Antibody Fv variants against a Saccharopolyspora GAF domain-containing protein

The target is a GAF domain-containing protein from Saccharopolyspora, or possibly one domain of it: MTTSRTSPAITRLSELLRRVPRADMAVLGTTAPVAAVLAHTDERARALEAEQLLLGRGPSVEVAASQRAVLADLHEIRTYWTDFARRARELRLHSLLIVPLEPAFPSGALSLYAHRSRAFDEADEDVVRRNLHALARR

The starting Fv, with VH and VL each numbered sequentially: VH: QVQLVQSGAEVKKPGASVKVSCKAFGYTFTMYAIHWVRQAPGQGLEWVGWIKPFIGLTNYAQKFQGRVTMTRDTSISTAYMELSRLRSDDTAVYYCARGVGDNNDLDIWGQGTMVTVSS VL: DIQMTQSPSSVSASVGDRVTIACRASESIKSKLNWYQQRPGKAPQLLIYAANKLQSGVPSRFSGSGSGTDFTLTINSLQPEDFATYYCQQSGGLPVTFGGGTKLEIK

The predicted pose of the binder on its target:
Amino acid sequence: MTTSRTSPAITRLSELLRRVPRADMAVLGTTAPVAAVLAHTDERARALEAEQLLLGRGPSVEVAASQRAVLADLHEIRTYWTDFARRARELRLHSLLIVPLEPAFPSGALSLYAHRSRAFDEADEDVVRRNLHALARR
Amino acid sequence: QVQLVQSGAEVKKPGASVKVSCKAFGYTFTMYAIHWVRQAPGQGLEWVGWIKPFIGLTNYAQKFQGRVTMTRDTSISTAYMELSRLRSDDTAVYYCARGVGDNNDLDIWGQGTMVTVSS
Amino acid sequence: DIQMTQSPSSVSASVGDRVTIACRASESIKSKLNWYQQRPGKAPQLLIYAANKLQSGVPSRFSGSGSGTDFTLTINSLQPEDFATYYCQQSGGLPVTFGGGTKLEIK
């Protein structure tokens, strides 16, 4: 008998992603107590997060540390994070919305990516922030 | 010509605050980080922190956490560093510098702003 | 934090000499090492980035080498304008850290 199980964290992340229809993928990561990818909806998002965690730098790491969101197109921020920008371009990801998870998830960040440029706006950020508590339940 | 021009020298008493400005010329201000580095008289260079002006993100050295605030006004291509609760060992020249990429290469420096803290 | 140790703290040399300045990181920083020149009363200026790459406008008598933890700056034909203090800086992590500096005095 074969059983299939979806992690509650992946289910919650997928539900959040559905509320931001312009997002193509999402990943949840933390820098502490141990750097880890906690959930993802797409391997490309997981890889991008894992690479930032490995290097200890990138927009998701800096969002987690600063507790300030990043809402940008890739070309607007490429000179801040040159390794991240190169990798995201290779994956054809051109918009990002990255939101800190405190107080619900210390040192955590939620990253949303889209293939389109200018995919996200402040309304999308508001939707994400209003729904962060759902991710903390795991 | 690419340059960073800082505000003039300041003399402050212990417990006061100082706000130093750094205006960018000749490049797109929002595309690069601005770092702040200080140098006490006769001493080496000490990193204070950076700001990424497009997004407003900051990172502060732990020594200054809680006393430093870095801001910017993108409409006039200007970064600011405010240091509060000054003490005599904050006496230094404060530099702003443009950071290139995530390697923190400081390729353009302001002329420096002398901040003197004395009773 | 990644600590940077420079040696020597000062050196005296004559015009035309070859001078070598060492910088050591407390852990591997691969090639993420920069060198700065600071003339008296002036702001620092970037000389070398990524251990061995010359910044635009820097004379070719300056060169950098090394990787991992051990790095050097070499000035091959010392000129009077090279009287300055030199700093290394690791560019691989936060917080940004500098070496203690090497003061180059011209005899």

All structures and effects described here come from computational prediction, and none is confirmed by experiment.

The first mutant changes G to I at position 101 and D to T at position 102 of VH, in CDR-H3, and the modelled interaction gets weaker. In the starting design, VH G101 hydrogen bonds backbone to backbone with target T79, while VH D102 forms a salt bridge with target R57, lies against W81 and hydrogen bonds to T82. The mutant cannot be placed reliably. Adjacent beta-branched residues may distort the loop, and the lost charge may also matter.

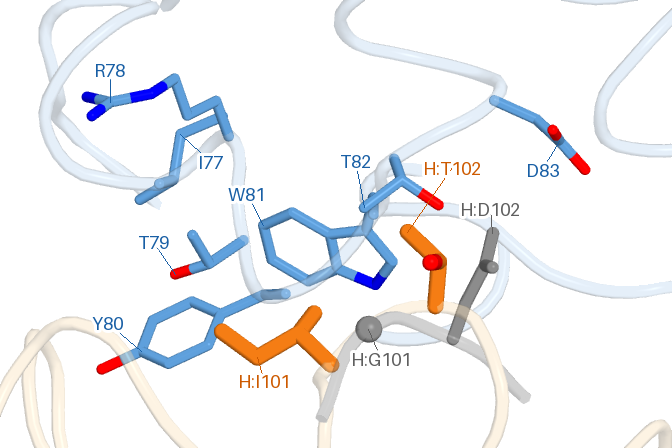
VH G to I at position 101 and D to T at position 102, overlaid on the earlier pose, with old side chains gray, new ones orange and target residues, including T79, W81 and T82, blue. In every panel, a dashed line is a polar contact in that particular model; only those that persist from model to model count as bonds in the text.

In CDR-H1, M to Q at position 31 together with Y to V at position 32 of VH is predicted to destabilize the complex. VH M31 hydrogen bonds to target T79 through its backbone, and VH Y32 only grazes target T79 and Y80. These contacts do not explain the loss, and the mutant's pose is uncertain.

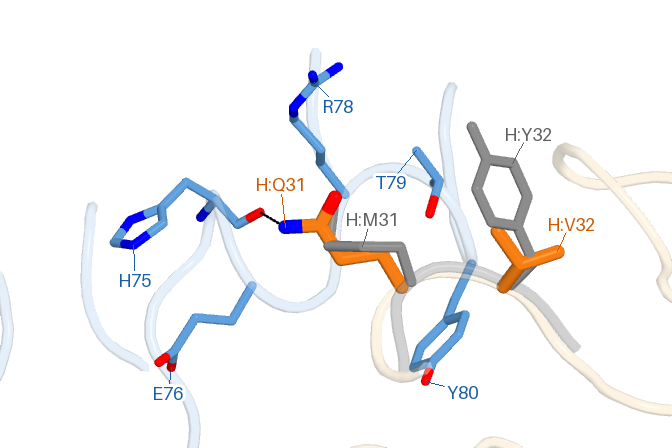
VH M to Q at position 31 and Y to V at position 32, with target E76, T79 and Y80.

With F to K at position 54 and I to F at position 55 of VH, in CDR-H2, the modelled interaction gets much stronger. VH K54 keeps the phenylalanine's contacts with target E76 and Y80 and adds a salt bridge to E76. VH F55 touches target V70, Y80 and W81, as the isoleucine does, and also reaches A72 and I77, suggesting that the ring fills this hydrophobic patch more completely. Elsewhere, VH M31 gains contact with target E76, and VH D102 loses its salt bridge to target R57 but bonds to the backbone of T82. Either mutation or both could account for the gain, and both are carried forward.

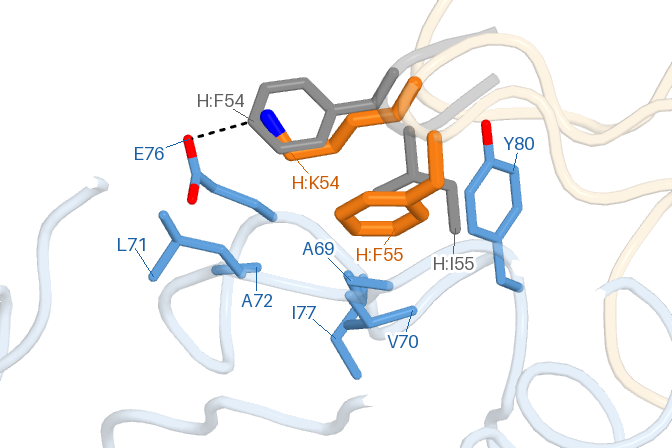
VH F to K at position 54 and I to F at position 55, with target V70, A72, E76, I77 and Y80.

Changing D to P at position 102 of VH is predicted to destabilize the complex greatly. In the best design so far, this aspartate rests against target R57, W81, T82 and D83 and hydrogen bonds to the backbone of the last two. The mutant has no dependable pose. Proline's side chain cannot make such bonds, and its ring may also force CDR-H3 out of shape.

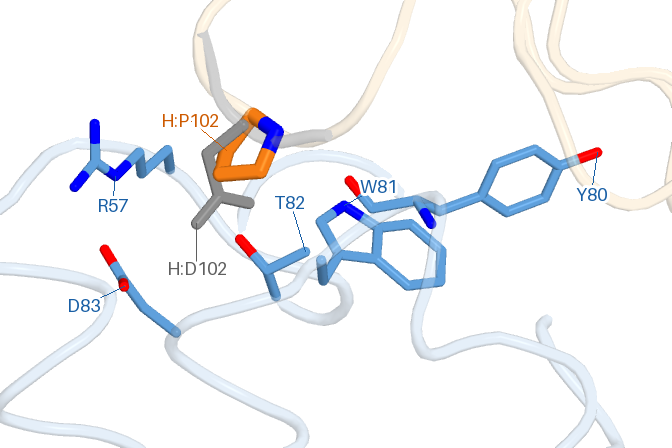
VH D to P at position 102, overlaid on the earlier pose beside target R57, W81, T82 and D83.

The next mutant combines Y to F at position 32 and L to I at position 57 of VH, and its modelled interaction is much weaker. Beforehand, VH Y32 leans on target T79, and VH L57 in CDR-H2 contacts target E62, R68 and W81. The new contacts cannot be read with confidence. Both changes look conservative, but losing a hydroxyl or moving a branch closer to the backbone could spoil a close fit.

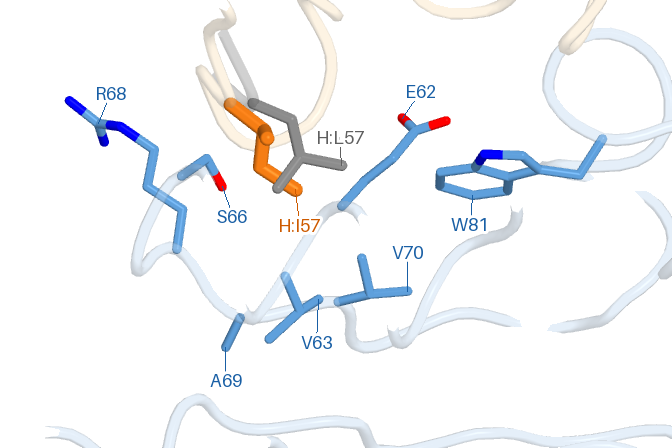
VH L to I at position 57, overlaid on the earlier pose among target E62, R68, V70 and W81.

A much weaker modelled interaction follows from W to M at position 50 of VH. The tryptophan, at the start of CDR-H2, lies against target E62, and without it the placement of the Fv is uncertain. A flexible methionine probably cannot replace the broad, rigid ring, which may also brace the loop.

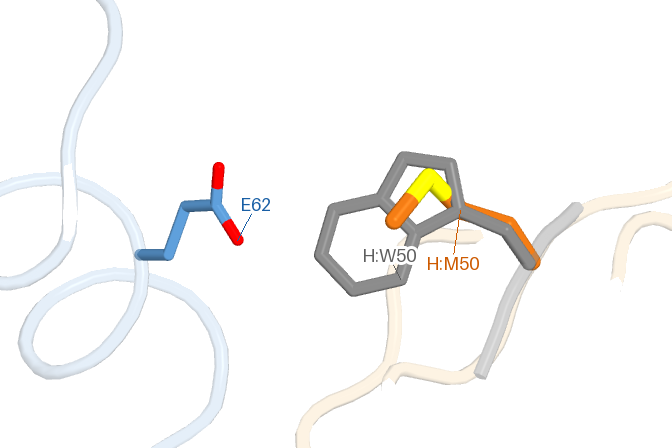
VH W to M at position 50, overlaid on the earlier pose next to target E62.

Mutating K to Y at position 54 of VH is predicted to destabilize the complex severely. The lysine runs along target E76 and Y80 and pairs its charge with E76. Tyrosine gives no reliable pose and cannot form that salt bridge. Since VH F55 is still present, the result suggests that a flexible, positive side chain suits position 54 better than an aromatic one.

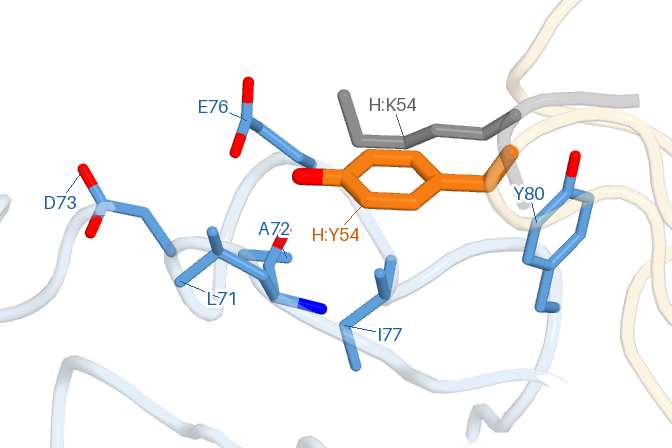
VH K to Y at position 54, overlaid on the earlier pose near target E76, I77 and Y80.

When VH carries W to R at position 50, the modelled interaction gets much weaker. Arginine might seem a natural partner for target E62, which the tryptophan touches, but no trustworthy pose emerges. VH K52 already pairs with that glutamate, so another positive charge may be unhelpful. Taken with the methionine result, the simpler inference is that the tryptophan's shape matters.

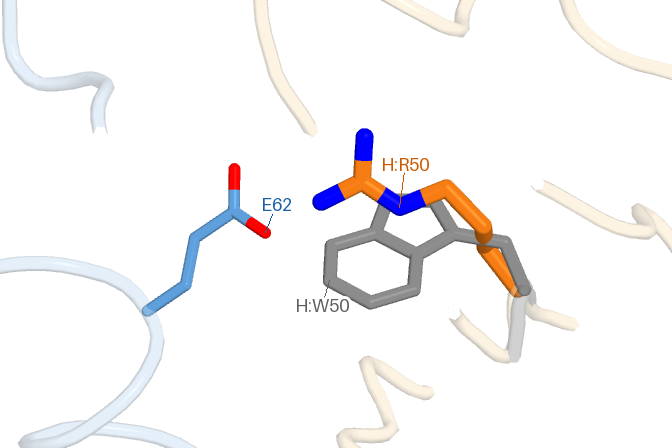
VH W to R at position 50, overlaid on the earlier pose with target E62.

L to T at position 57 of VH brings a large predicted destabilization. The leucine sits against target E62, R68 and W81, whereas the threonine's contacts are unresolved. A shorter, more polar side chain probably covers this surface poorly. Threonine is also beta-branched like the isoleucine tried here, although that mutant carries a second change.

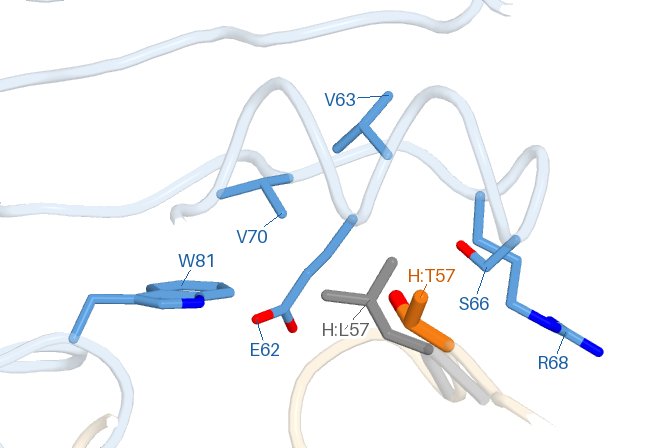
VH L to T at position 57, overlaid on the earlier pose among target E62, R68 and W81.

In CDR-H3, N to D at position 104 of VH is predicted to stabilize the complex. The asparagine has no consistent partner, but the similarly sized aspartate forms a salt bridge with target R57. That arginine also gains hydrogen bonds to the backbones of VH D102 and VL S91 and a contact with VL L94. It no longer rests against VH D102 or sits near the like charge of VL K32. The added negative charge plausibly settles it between the two chains, and the mutation is kept.

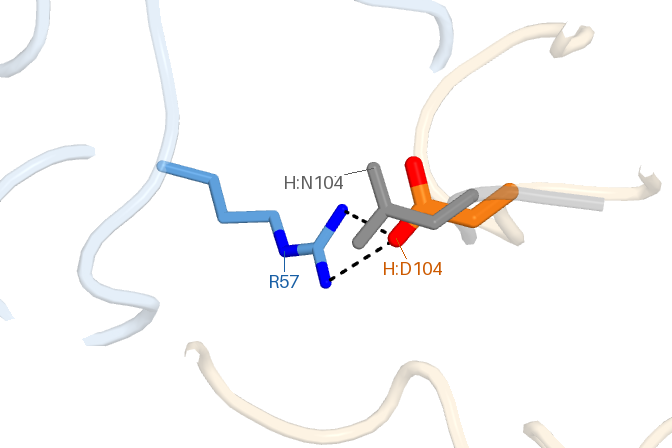
VH N to D at position 104, with target R57.

The modelled interaction gets weaker with F to V at position 55 of VH. The phenylalanine spans target V70, A72, I77, Y80 and W81, while valine reaches only V70. VH K54 picks up a contact with target I77, apparently too little to compensate. This single mutation supports the idea that the patch favors a large hydrophobic side chain.

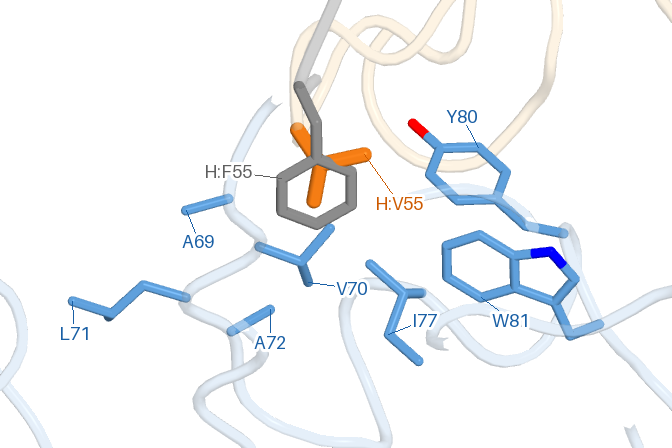
VH F to V at position 55, with target V70, A72, I77, Y80 and W81.

In CDR-L3, L to E at position 94 of VL leaves the modelled interaction about the same. The leucine's packing against target R57 gives way to a salt bridge, and VH L57 loses contact with target V63. With VH D104 already paired to the arginine, another acid may add only about as much as is lost. The best design so far keeps its leucine.

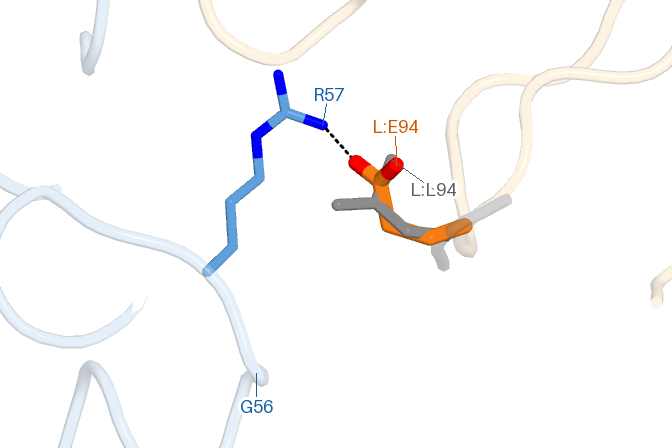
VL L to E at position 94, with target G56 and R57.

Changing M to D at position 31 of VH makes the modelled interaction stronger. The backbone hydrogen bond to target T79 remains, while the methionine's contact with target E76 disappears, as does that of VH P53 with target Y80. Further away, VH L57 now touches target S66, the VH T58 backbone bonds to the same serine, and the VL G93 backbone bonds to target R57. The aspartate gains no partner of its own, so the benefit may come from a small shift in how the Fv sits. It joins the best design so far.

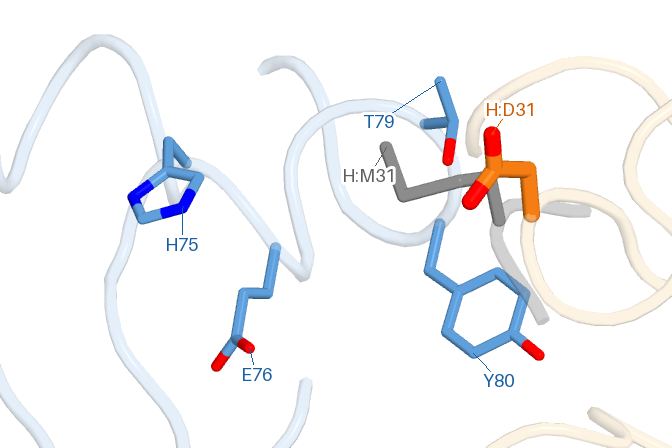
VH M to D at position 31, with target E76, T79 and Y80.

Together, K to L at position 52 and K to L at position 54 of VH are predicted to destabilize the complex greatly. VH L52 still contacts target Y80 and W81 but lacks the salt bridge to E62, and VH L54 keeps target Y80 but loses E76. VH N59 gains a hydrogen bond to target E62, yet VH G56, L57 and T58 lose contacts with target R68, V63 and S66, respectively. The lysines probably help anchor CDR-H2 to the glutamates, though their separate shares are unknown.

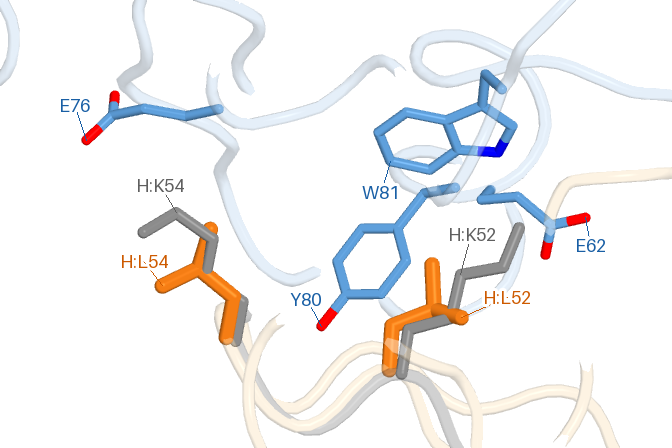
VH K to L at positions 52 and 54, with target E62, E76, Y80 and W81.

Predicted stability is essentially unchanged by G to K at position 92 of VL. The glycine only brushes target R57. The lysine hydrogen bonds to it through the backbone, while the VH D102 backbone loses its own bond to that arginine. This looks like an even exchange with no role for the new side chain, and the mutation is not kept.

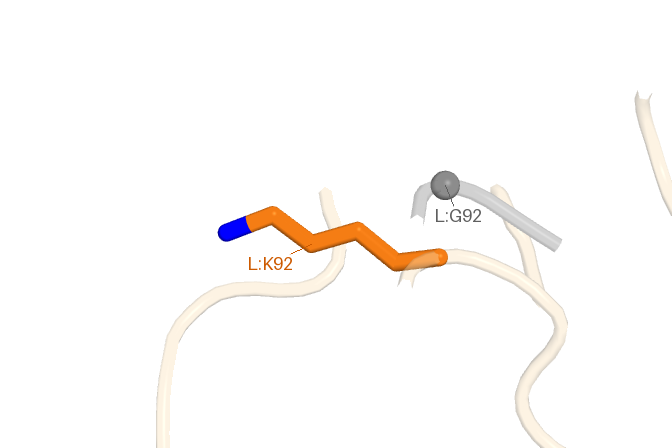
VL G to K at position 92, with no target residue close enough to be drawn.

Pairing K to N at position 52 with F to R at position 55 of VH makes the modelled interaction much weaker. The mutant cannot be positioned with confidence. Asparagine cannot reproduce the salt bridge from VH K52 to target E62, and arginine would bring a charge into the hydrophobic patch around target V70, I77 and W81 that VH F55 covers. Either change could be responsible.

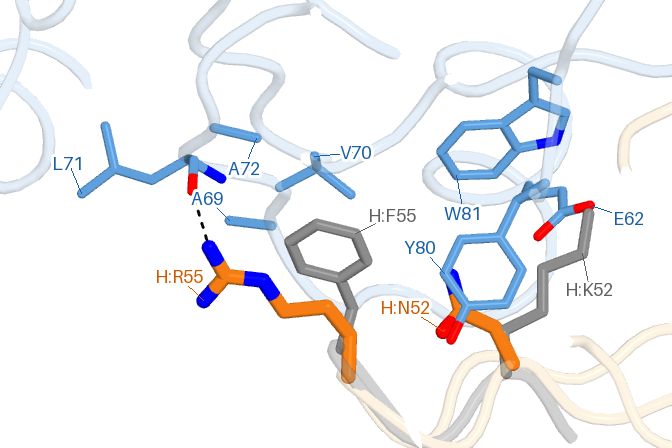
VH K to N at position 52 and F to R at position 55, with target E62, V70, Y80 and W81.

With G to A at position 93 of VL, the modelled interaction holds roughly steady. The glycine's backbone hydrogen bond to target R57 fades to a marginal contact, VL L94 loses touch with that arginine, and VH K52 loses touch with target W81. These contacts seem to contribute little, and the glycine stays.

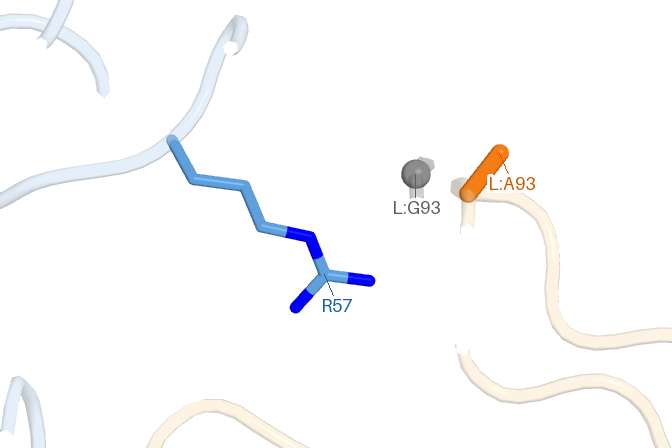
VL G to A at position 93, with target R57.

The best design overall carries M to D at position 31, F to K at position 54, I to F at position 55 and N to D at position 104, all in VH. Its interface is confidently predicted, and its modelled interaction is much stronger than that of the starting Fv.

Its sequence is: VH: QVQLVQSGAEVKKPGASVKVSCKAFGYTFTDYAIHWVRQAPGQGLEWVGWIKPKFGLTNYAQKFQGRVTMTRDTSISTAYMELSRLRSDDTAVYYCARGVGDNDDLDIWGQGTMVTVSS VL: DIQMTQSPSSVSASVGDRVTIACRASESIKSKLNWYQQRPGKAPQLLIYAANKLQSGVPSRFSGSGSGTDFTLTINSLQPEDFATYYCQQSGGLPVTFGGGTKLEIK

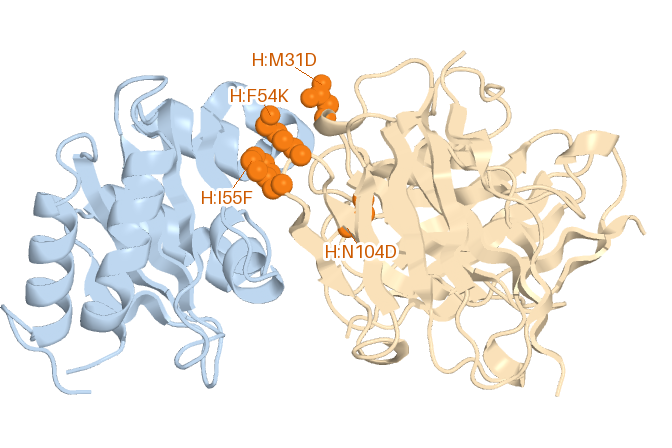
The whole final complex, with the target pale blue, the binder pale orange and side chains that differ from the start as orange spheres.

Against this target, the predictions favor a CDR-H2 that combines hydrophobic bulk with positive charge. VH position 55 suits a large aromatic residue covering target V70, A72, I77, Y80 and W81, supported by tryptophan at VH 50 and leucine at VH 57. Lysine is favored at VH 52, where it pairs with target E62, and at VH 54, where it lies along target E76 and Y80, although its salt bridge to E76 is absent from the final model.

In the other VH loops, the predictions favor aspartate: at 104 to pair with target R57, at 102 to bond to the backbone of target T82 and D83, and at 31, where the benefit appears indirect. VH G101 supplies a backbone bond to target T79 but is never varied alone. VL positions 92 to 94 tolerate the mutations tried without predicted gain. The changes to avoid are shrinking VH 55, putting tyrosine at VH 54, threonine at VH 57 or proline at VH 102, removing both CDR-H2 lysines, and replacing VH W50, even with a charge that seems to complement the target.